# Editing a minibinder against a bacterial glycosyltransferase-like domain

The target was a bacterial glycosyltransferase subfamily 4-like N-terminal domain-containing protein.

Target sequence: MGILPWLEETVRASDSSGKVCVMTSVHPPFDPRIFHKEAQTLVQAGYEVVLIAPHDKESENVDGVHIIGLPRYKRRFYRPLNWWRILRVALRQKADVYHFHDPELLPIGLWLQWWTGKPVVYDVHETLS

Starting minibinder: ERGLAILVYVEEDGELYARFEFRGASRRVVERIVRYLRALFGYEVEAREDDDGYYLTVRLPAR

All structures and binding changes were computed predictions, not laboratory measurements.

## Glutamate 11 to aspartate, tyrosine 36 to phenylalanine, arginine 63 to glutamate

Grafting these edits onto the parent sequence greatly loosened its predicted grip, and the candidate could not be placed confidently. The binder's helical Tyr36 had nestled among target Val20, Leu42, Tyr47, Val97 and Val121 and hydrogen-bonded to His99. Phenylalanine lacks the hydroxyl for that bond, though shortening binder Glu11, which had bonded to target Thr127, may also have mattered.

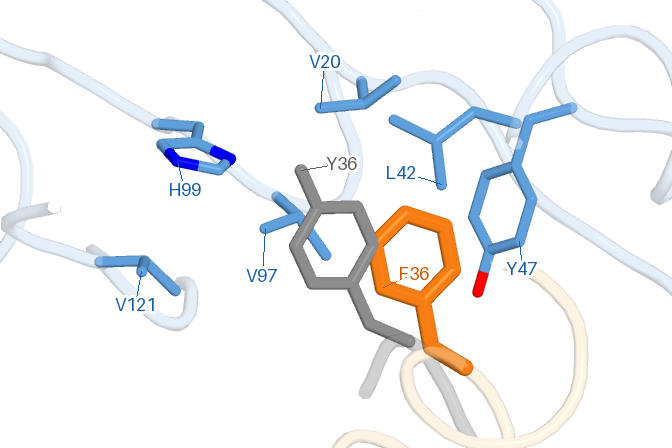
Tyrosine 36 to phenylalanine, overlaid on the parent's pose near target Tyr47 and His99, with the old side chain gray, the new orange and target residues blue. In every panel, a dashed line is a polar contact in that particular model; the text goes by what most predictions agree on, which may be fewer bonds.

## Valine 29 to isoleucine

This edit left the complex's predicted stability about unchanged. Both side chains rested on target Pro119 from the binder's helix, so the extra carbon apparently added little.

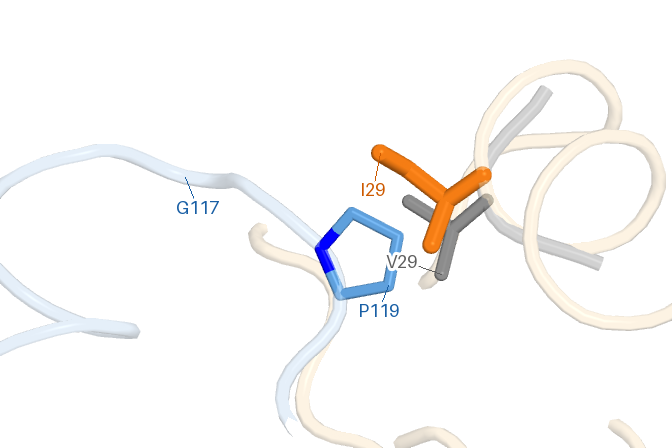
Valine 29 to isoleucine beside target Gly117 and Pro119.

## Valine 8 to methionine, arginine 32 to leucine, tyrosine 36 to leucine, alanine 47 to valine

With these edits installed, the candidate was a predicted inferior binder, with no reliable pose. Leucine could reproduce neither binder Arg32's salt bridge to target Asp96 nor binder Tyr36's ring and hydroxyl. The edits' separate effects remained unknown.

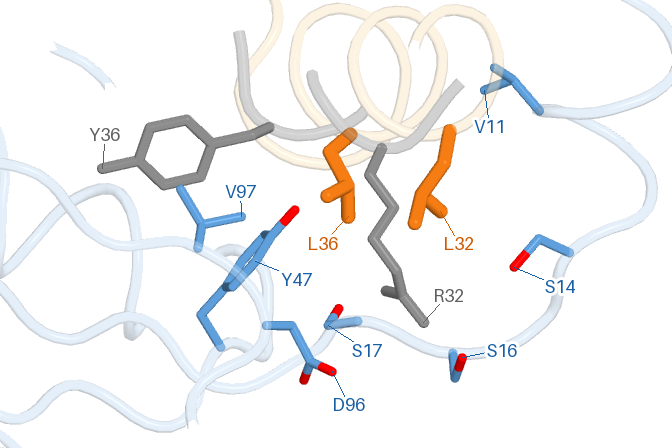
Tyrosine 36 and arginine 32 to leucine, overlaid on the parent's pose near target Tyr47, Asp96 and Val97.

## Arginine 35 to serine

When serine was introduced, predicted binding was essentially no different. The shorter helix residue still met target Ser14 but no longer reached Val11, and binder Arg38 traded a salt bridge with target Glu8 for a hydrogen bond to Val11's backbone. A long side chain seemed unnecessary here.

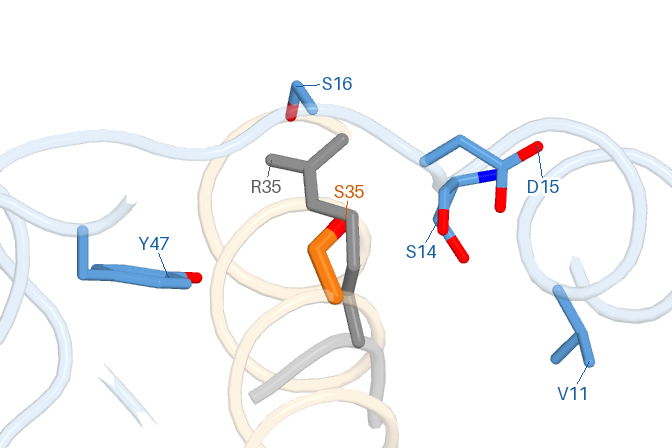
Arginine 35 to serine near target Val11 and Ser14.

## Glutamate 1 to glutamine, valine 34 to tyrosine, arginine 63 to glutamine

Carrying these edits, the candidate was predicted to bind better and became the parent sequence. Binder Tyr34 kept valine's contacts with target Leu7 and Val11 and also reached Glu8, forming a hydrogen bond. That plausibly suited a helix face both greasy and polar. Binder Gln1 also gained a backbone hydrogen bond to target Gln113, so tyrosine could not take sole credit.

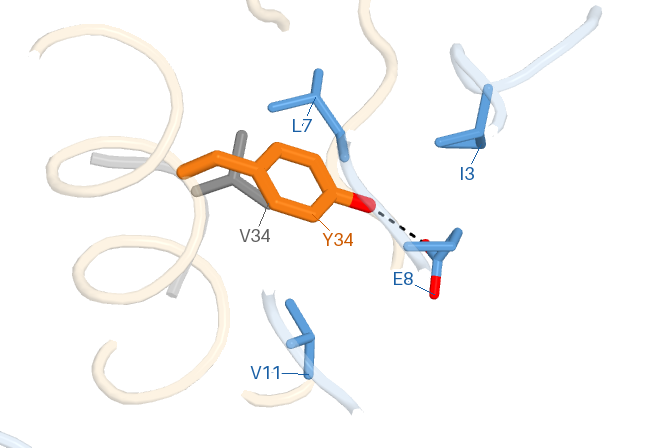
Valine 34 to tyrosine against target Leu7, Glu8 and Val11.

## Glutamate 11 to isoleucine, leucine 16 to alanine, arginine 32 to asparagine

Grafting on these edits left the predicted grip much as it was. Binder Asn32 stayed against target Pro119 but gave up the salt bridge to Asp96, suggesting that this charge pair was dispensable. Binder Ile11 only grazed target Thr127, and Ala16 stayed off the interface.

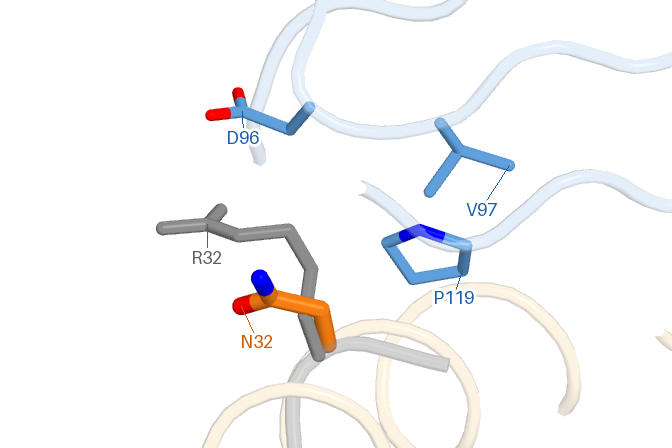
Arginine 32 to asparagine near target Asp96, Val97 and Pro119.

## Valine 30 to isoleucine, isoleucine 33 to alanine, arginine 35 to proline

These helix edits barely altered the complex's predicted stability. Binder Ile30 still met target Trp6 and Leu7, and binder Ala33 still met target Pro119. Proline lost arginine's hydrogen bond to target Ser14 and can strain a helix, though new contacts between the binder's first strand and target Leu128 may have compensated.

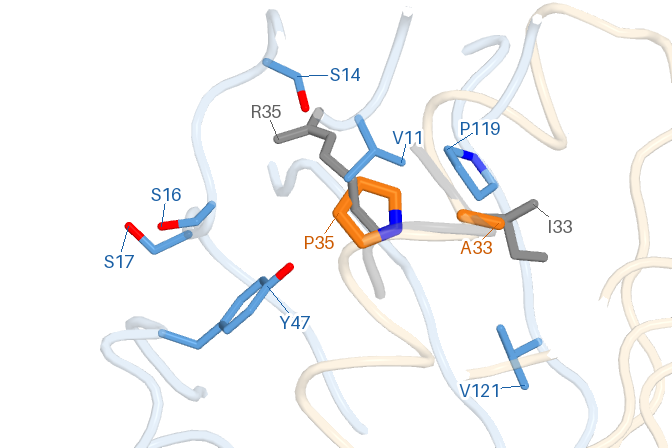
Arginine 35 to proline and isoleucine 33 to alanine near target Val11, Ser14 and Pro119.

## Tyrosine 9 to valine, glutamate 11 to tryptophan, arginine 27 to isoleucine, alanine 47 to aspartate

With these installed, the candidate was predicted to be inferior, and its placement was uncertain. Binder Tyr9, on the first strand, had leaned on target Arg33 and hydrogen-bonded to Glu38, a bond valine's side chain cannot make. Aspartate also put a charge where binder Ala47 had touched target Leu4. Either might have hurt, as might the other edits.

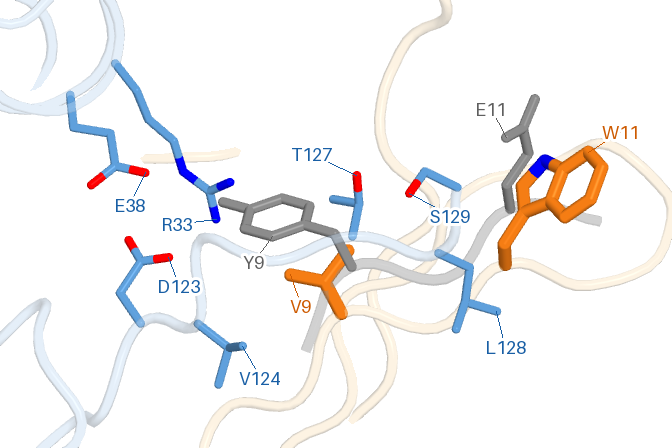
Tyrosine 9 to valine and glutamate 11 to tryptophan near target Arg33, Glu38 and Thr127.

## Arginine 2 to threonine

When this loop edit was introduced, the predicted complex was about as tight as before. Both residues merely brushed target Gln113. The binder's first strand picked up backbone hydrogen bonds to target Leu128 without evident benefit.

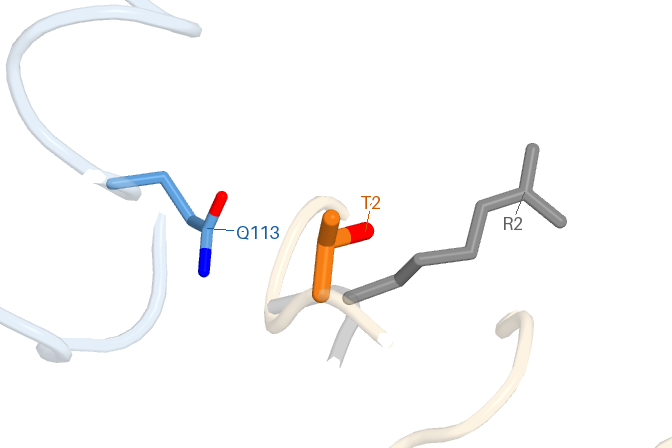
Arginine 2 to threonine beside target Gln113.

## Glutamate 11 to glutamine, glutamate 31 to lysine, tyrosine 36 to phenylalanine, glutamate 49 to lysine

Carrying these edits, the candidate was predicted to bind worse, and no dependable pose emerged. Binder position 36 again lost the hydroxyl that had bonded to target His99. However, the lysines also reversed charges beside target Trp6, Thr10 and Leu4, leaving the cause unsettled.

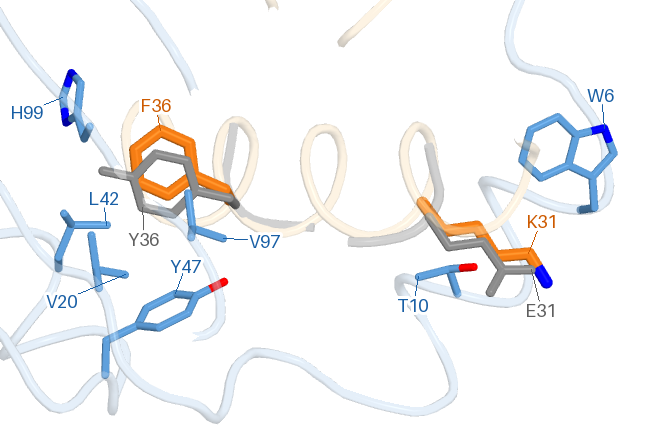
Tyrosine 36 to phenylalanine and glutamate 31 to lysine near target Trp6, Thr10 and His99.

## Alanine 5 to leucine, tyrosine 34 to arginine, tyrosine 36 to arginine

Grafting on these edits sharply loosened the predicted grip and left the binder's placement unresolved. Arginine at binder position 36 would have put a charge into a largely hydrophobic pocket, and position 34 lost its ring against target Leu7 and Val11. Leucine may also have crowded the spot where binder Ala5 paired with the backbone of target Val120 and Tyr122.

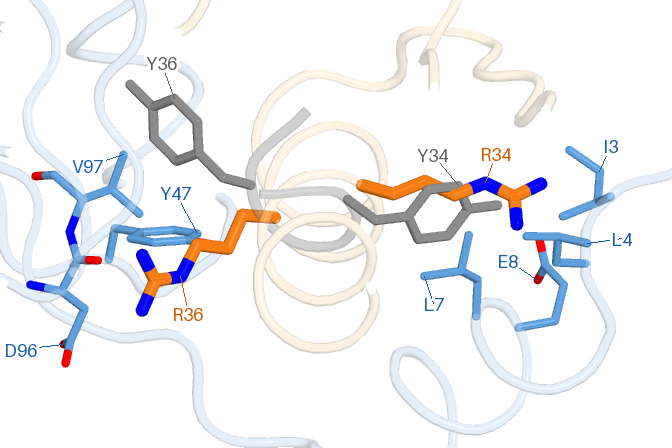
Tyrosines 36 and 34 to arginine, overlaid on the parent's pose near target Leu7, Glu8, Tyr47 and Val97.

## Valine 58 to alanine

This edit strongly stabilized the predicted complex and was carried forward. Neither residue, on the binder's fourth strand, made steady contact with the target. Binder Val8 gained contact with target Leu128, as did the backbones of binder Tyr9 and Glu11, perhaps through a shift within the sheet. Those contacts had appeared with threonine 2 without benefit, so they did not fully explain the gain.

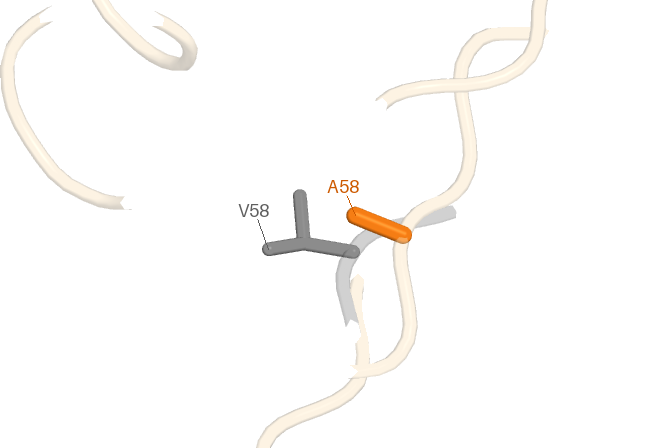
Valine 58 to alanine, with no target residue near enough to show.

## Leucine 37 to alanine, phenylalanine 41 to tyrosine, glutamate 49 to leucine

With these installed, the candidate was a predicted superior binder and became the parent sequence. Binder Ala37 and Leu49 made no steady target contact, and Tyr41 only skimmed target Glu38. Binder Tyr9 gained contact with target Thr127, while binder Tyr34 lost its hydrogen bond to target Glu8. These mixed changes offered no clear explanation.

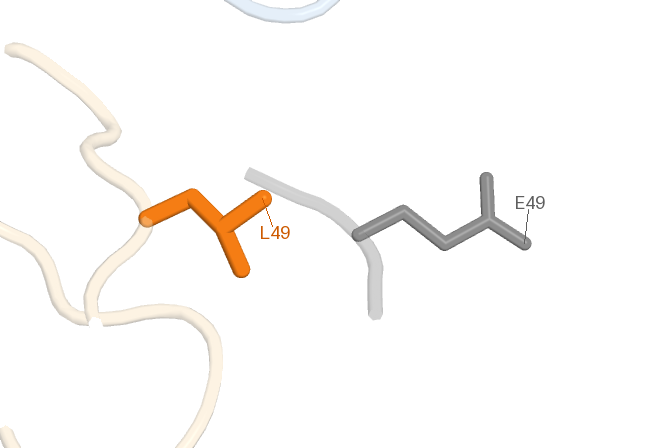
Glutamate 49 to leucine, with the old binder overlaid on the new pose and no target residue nearby.

## Valine 8 to arginine, arginine 23 to glutamate, arginine 35 to proline

When these were introduced, the predicted complex was weaker. Binder Arg8 kept valine's contact with target Val124 but not Leu128, and the strand's backbone bonds to Leu128 disappeared. Binder Pro35 lost the hydrogen bond to target Ser14, but proline had been tolerated earlier, so it could not simply be blamed.

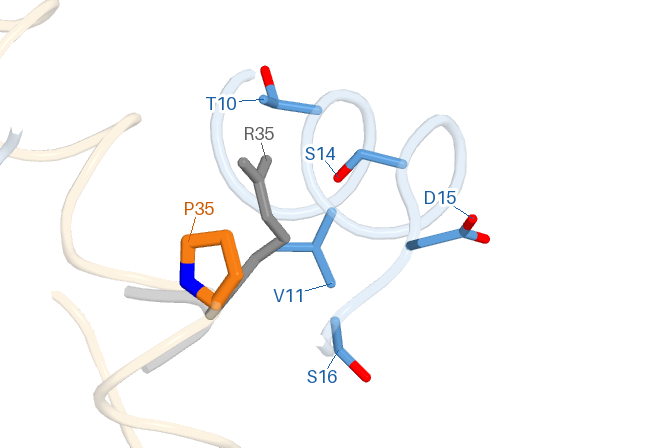
Arginine 35 to proline near target Val11, Ser14 and Ser16.

## Valine 10 to phenylalanine

Carrying this edit, the candidate was predicted to bind worse than the parent sequence. Binder Val10 had rested on target Leu128, whereas phenylalanine found no steady partner. Binder Tyr9 gained hydrogen bonds to target Arg33 and Asp123 but let go of Thr127 and Leu128. In this background, the larger ring may have unsettled the strand's end.

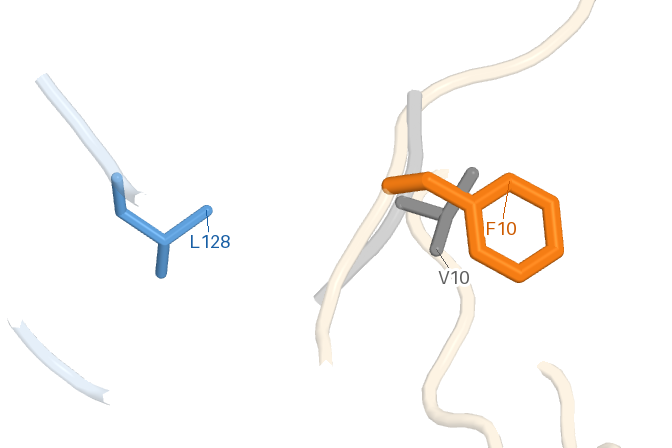
Valine 10 to phenylalanine beside target Leu128.

## Glutamate 12 to arginine

Grafting on this charge reversal loosened the predicted grip. Neither residue held the target, yet binder Val8 and Tyr9 lost their contacts with target Leu128. The effect was probably indirect, passing through the binder's first strand.

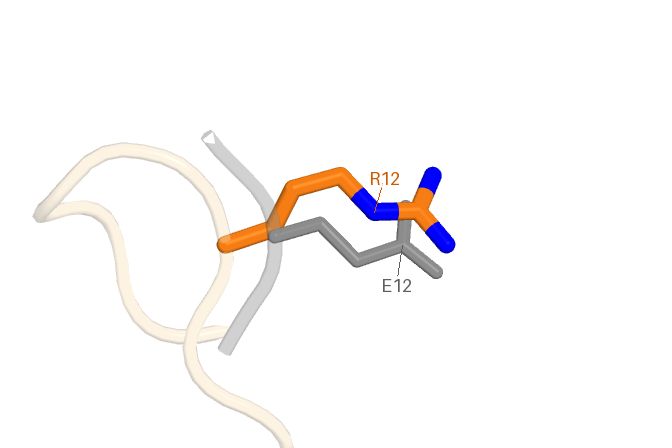
Glutamate 12 to arginine, with no target residue close enough to draw.

## Tyrosine 9 to alanine, arginine 32 to asparagine, glutamate 46 to aspartate

These edits greatly destabilized the predicted complex. Binder Tyr9 had lain against target Arg33 and Thr127, while alanine only grazed its surroundings. Binder Asn32 lost a hydrogen bond to target Ser17's backbone, and binder Asp46 lost a faint touch on target Ile3. Since asparagine had been tolerated before, the missing ring was the likeliest cause.

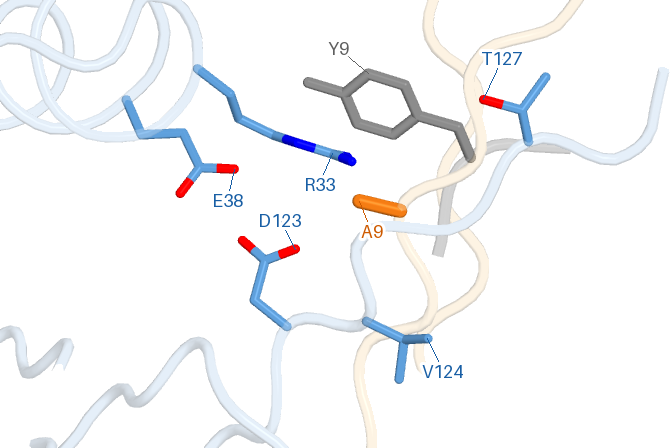
Tyrosine 9 to alanine near target Arg33, Asp123 and Thr127.

## Valine 8 to arginine, valine 10 to phenylalanine, glutamate 31 to alanine, glycine 53 to threonine

With these installed, the candidate was a predicted superior binder and became the parent sequence, although Arg8 and Phe10 had each appeared in weaker candidates. The first strand released target Leu128, while binder Arg8 met target Val124 and Thr127. Binder Leu4, Ala5 and Ile6 gained contacts with target Leu110, Val121 and Tyr122, respectively.

Binder Ala31 kept only its contact with target Thr10, but removed a charge beside Trp6 and Leu7 and favors helix formation. That may have helped, as might binder Thr53 away from the interface, but no edit's share was isolated.

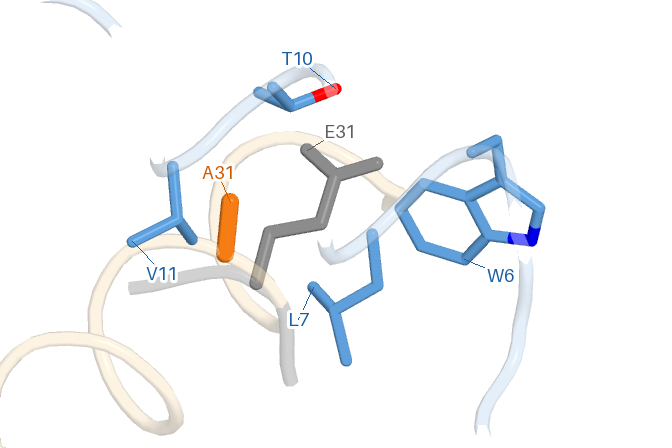
Glutamate 31 to alanine near target Trp6, Leu7 and Thr10.

## Valine 29 to isoleucine, revisited

When isoleucine was introduced here, predicted binding was again essentially no different. It sat more fully on target Pro119 than valine had, while binder Arg35 lost contact with target Val11. The parent sequence was kept.

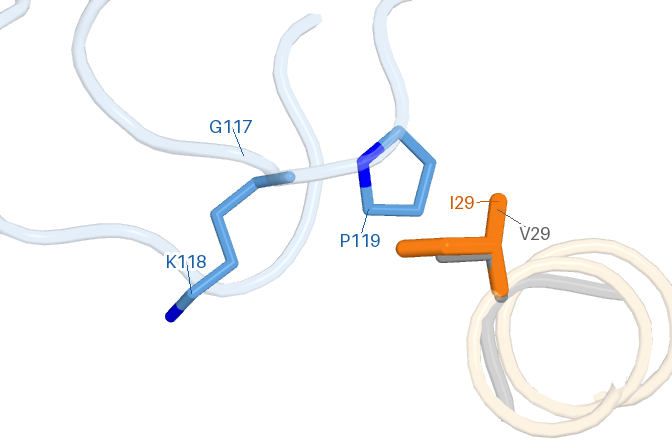
Valine 29 to isoleucine near target Gly117, Lys118 and Pro119.

## The resulting design and what the target wants

The best design was the candidate that introduced Arg8, Phe10, Ala31 and Thr53. It also inherited Gln1, Tyr34, Ala37, Tyr41, Leu49, Ala58 and Gln63. Its modelled interface was confident, and its predicted binding was far better than at the start.

Final sequence: QRGLAILRYFEEDGELYARFEFRGASRRVVARIYRYARALYGYEVEARLDDDTYYLTARLPAQ

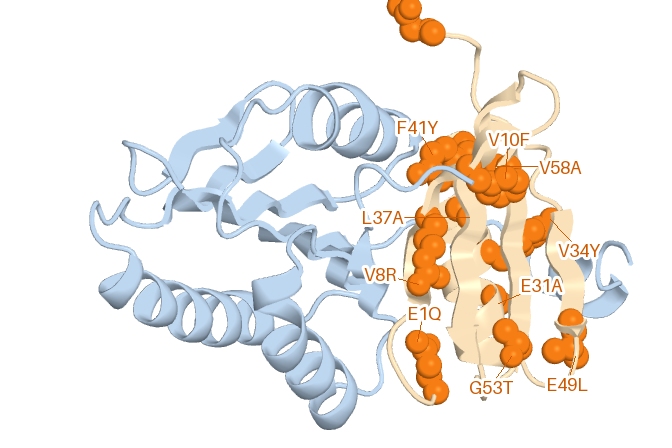
The final complex, with the target pale blue, the binder pale orange and side chains that differ from the start as orange spheres.

The predictions favored a binder that laid a strand and a helix against the target. On the strand, Ala5 and Leu7 paired through their backbones with target Val120, Tyr122 and Val124, while the adjoining hydrophobic Leu4 met target Phe100 and Leu110. Binder position 9 appeared to need a large aromatic residue, with tyrosine reaching target Arg33 and Glu38.

On the helix, the predictions favored Tyr36, with its ring in the hydrophobic pocket and a hydrogen bond to target His99. Every candidate replacing Tyr36 or Tyr9 fared worse, although none changed either alone. Binder Val30 and Tyr34 supplied hydrophobic surface for target Trp6, Leu7 and Val11, and Leu40 for target Leu42. Binder positions 2, 29, 32 and 35 were more forgiving.

The predictions argued against shrinking the tyrosines at 9 and 36, putting a charge in the pocket, or placing arginine at binder position 12. They also favored alanine at binder position 58, away from the interface. Phenylalanine 10 lowered predicted binding alone yet belonged to the best design, so each edit had to be judged in the sequence that carried it.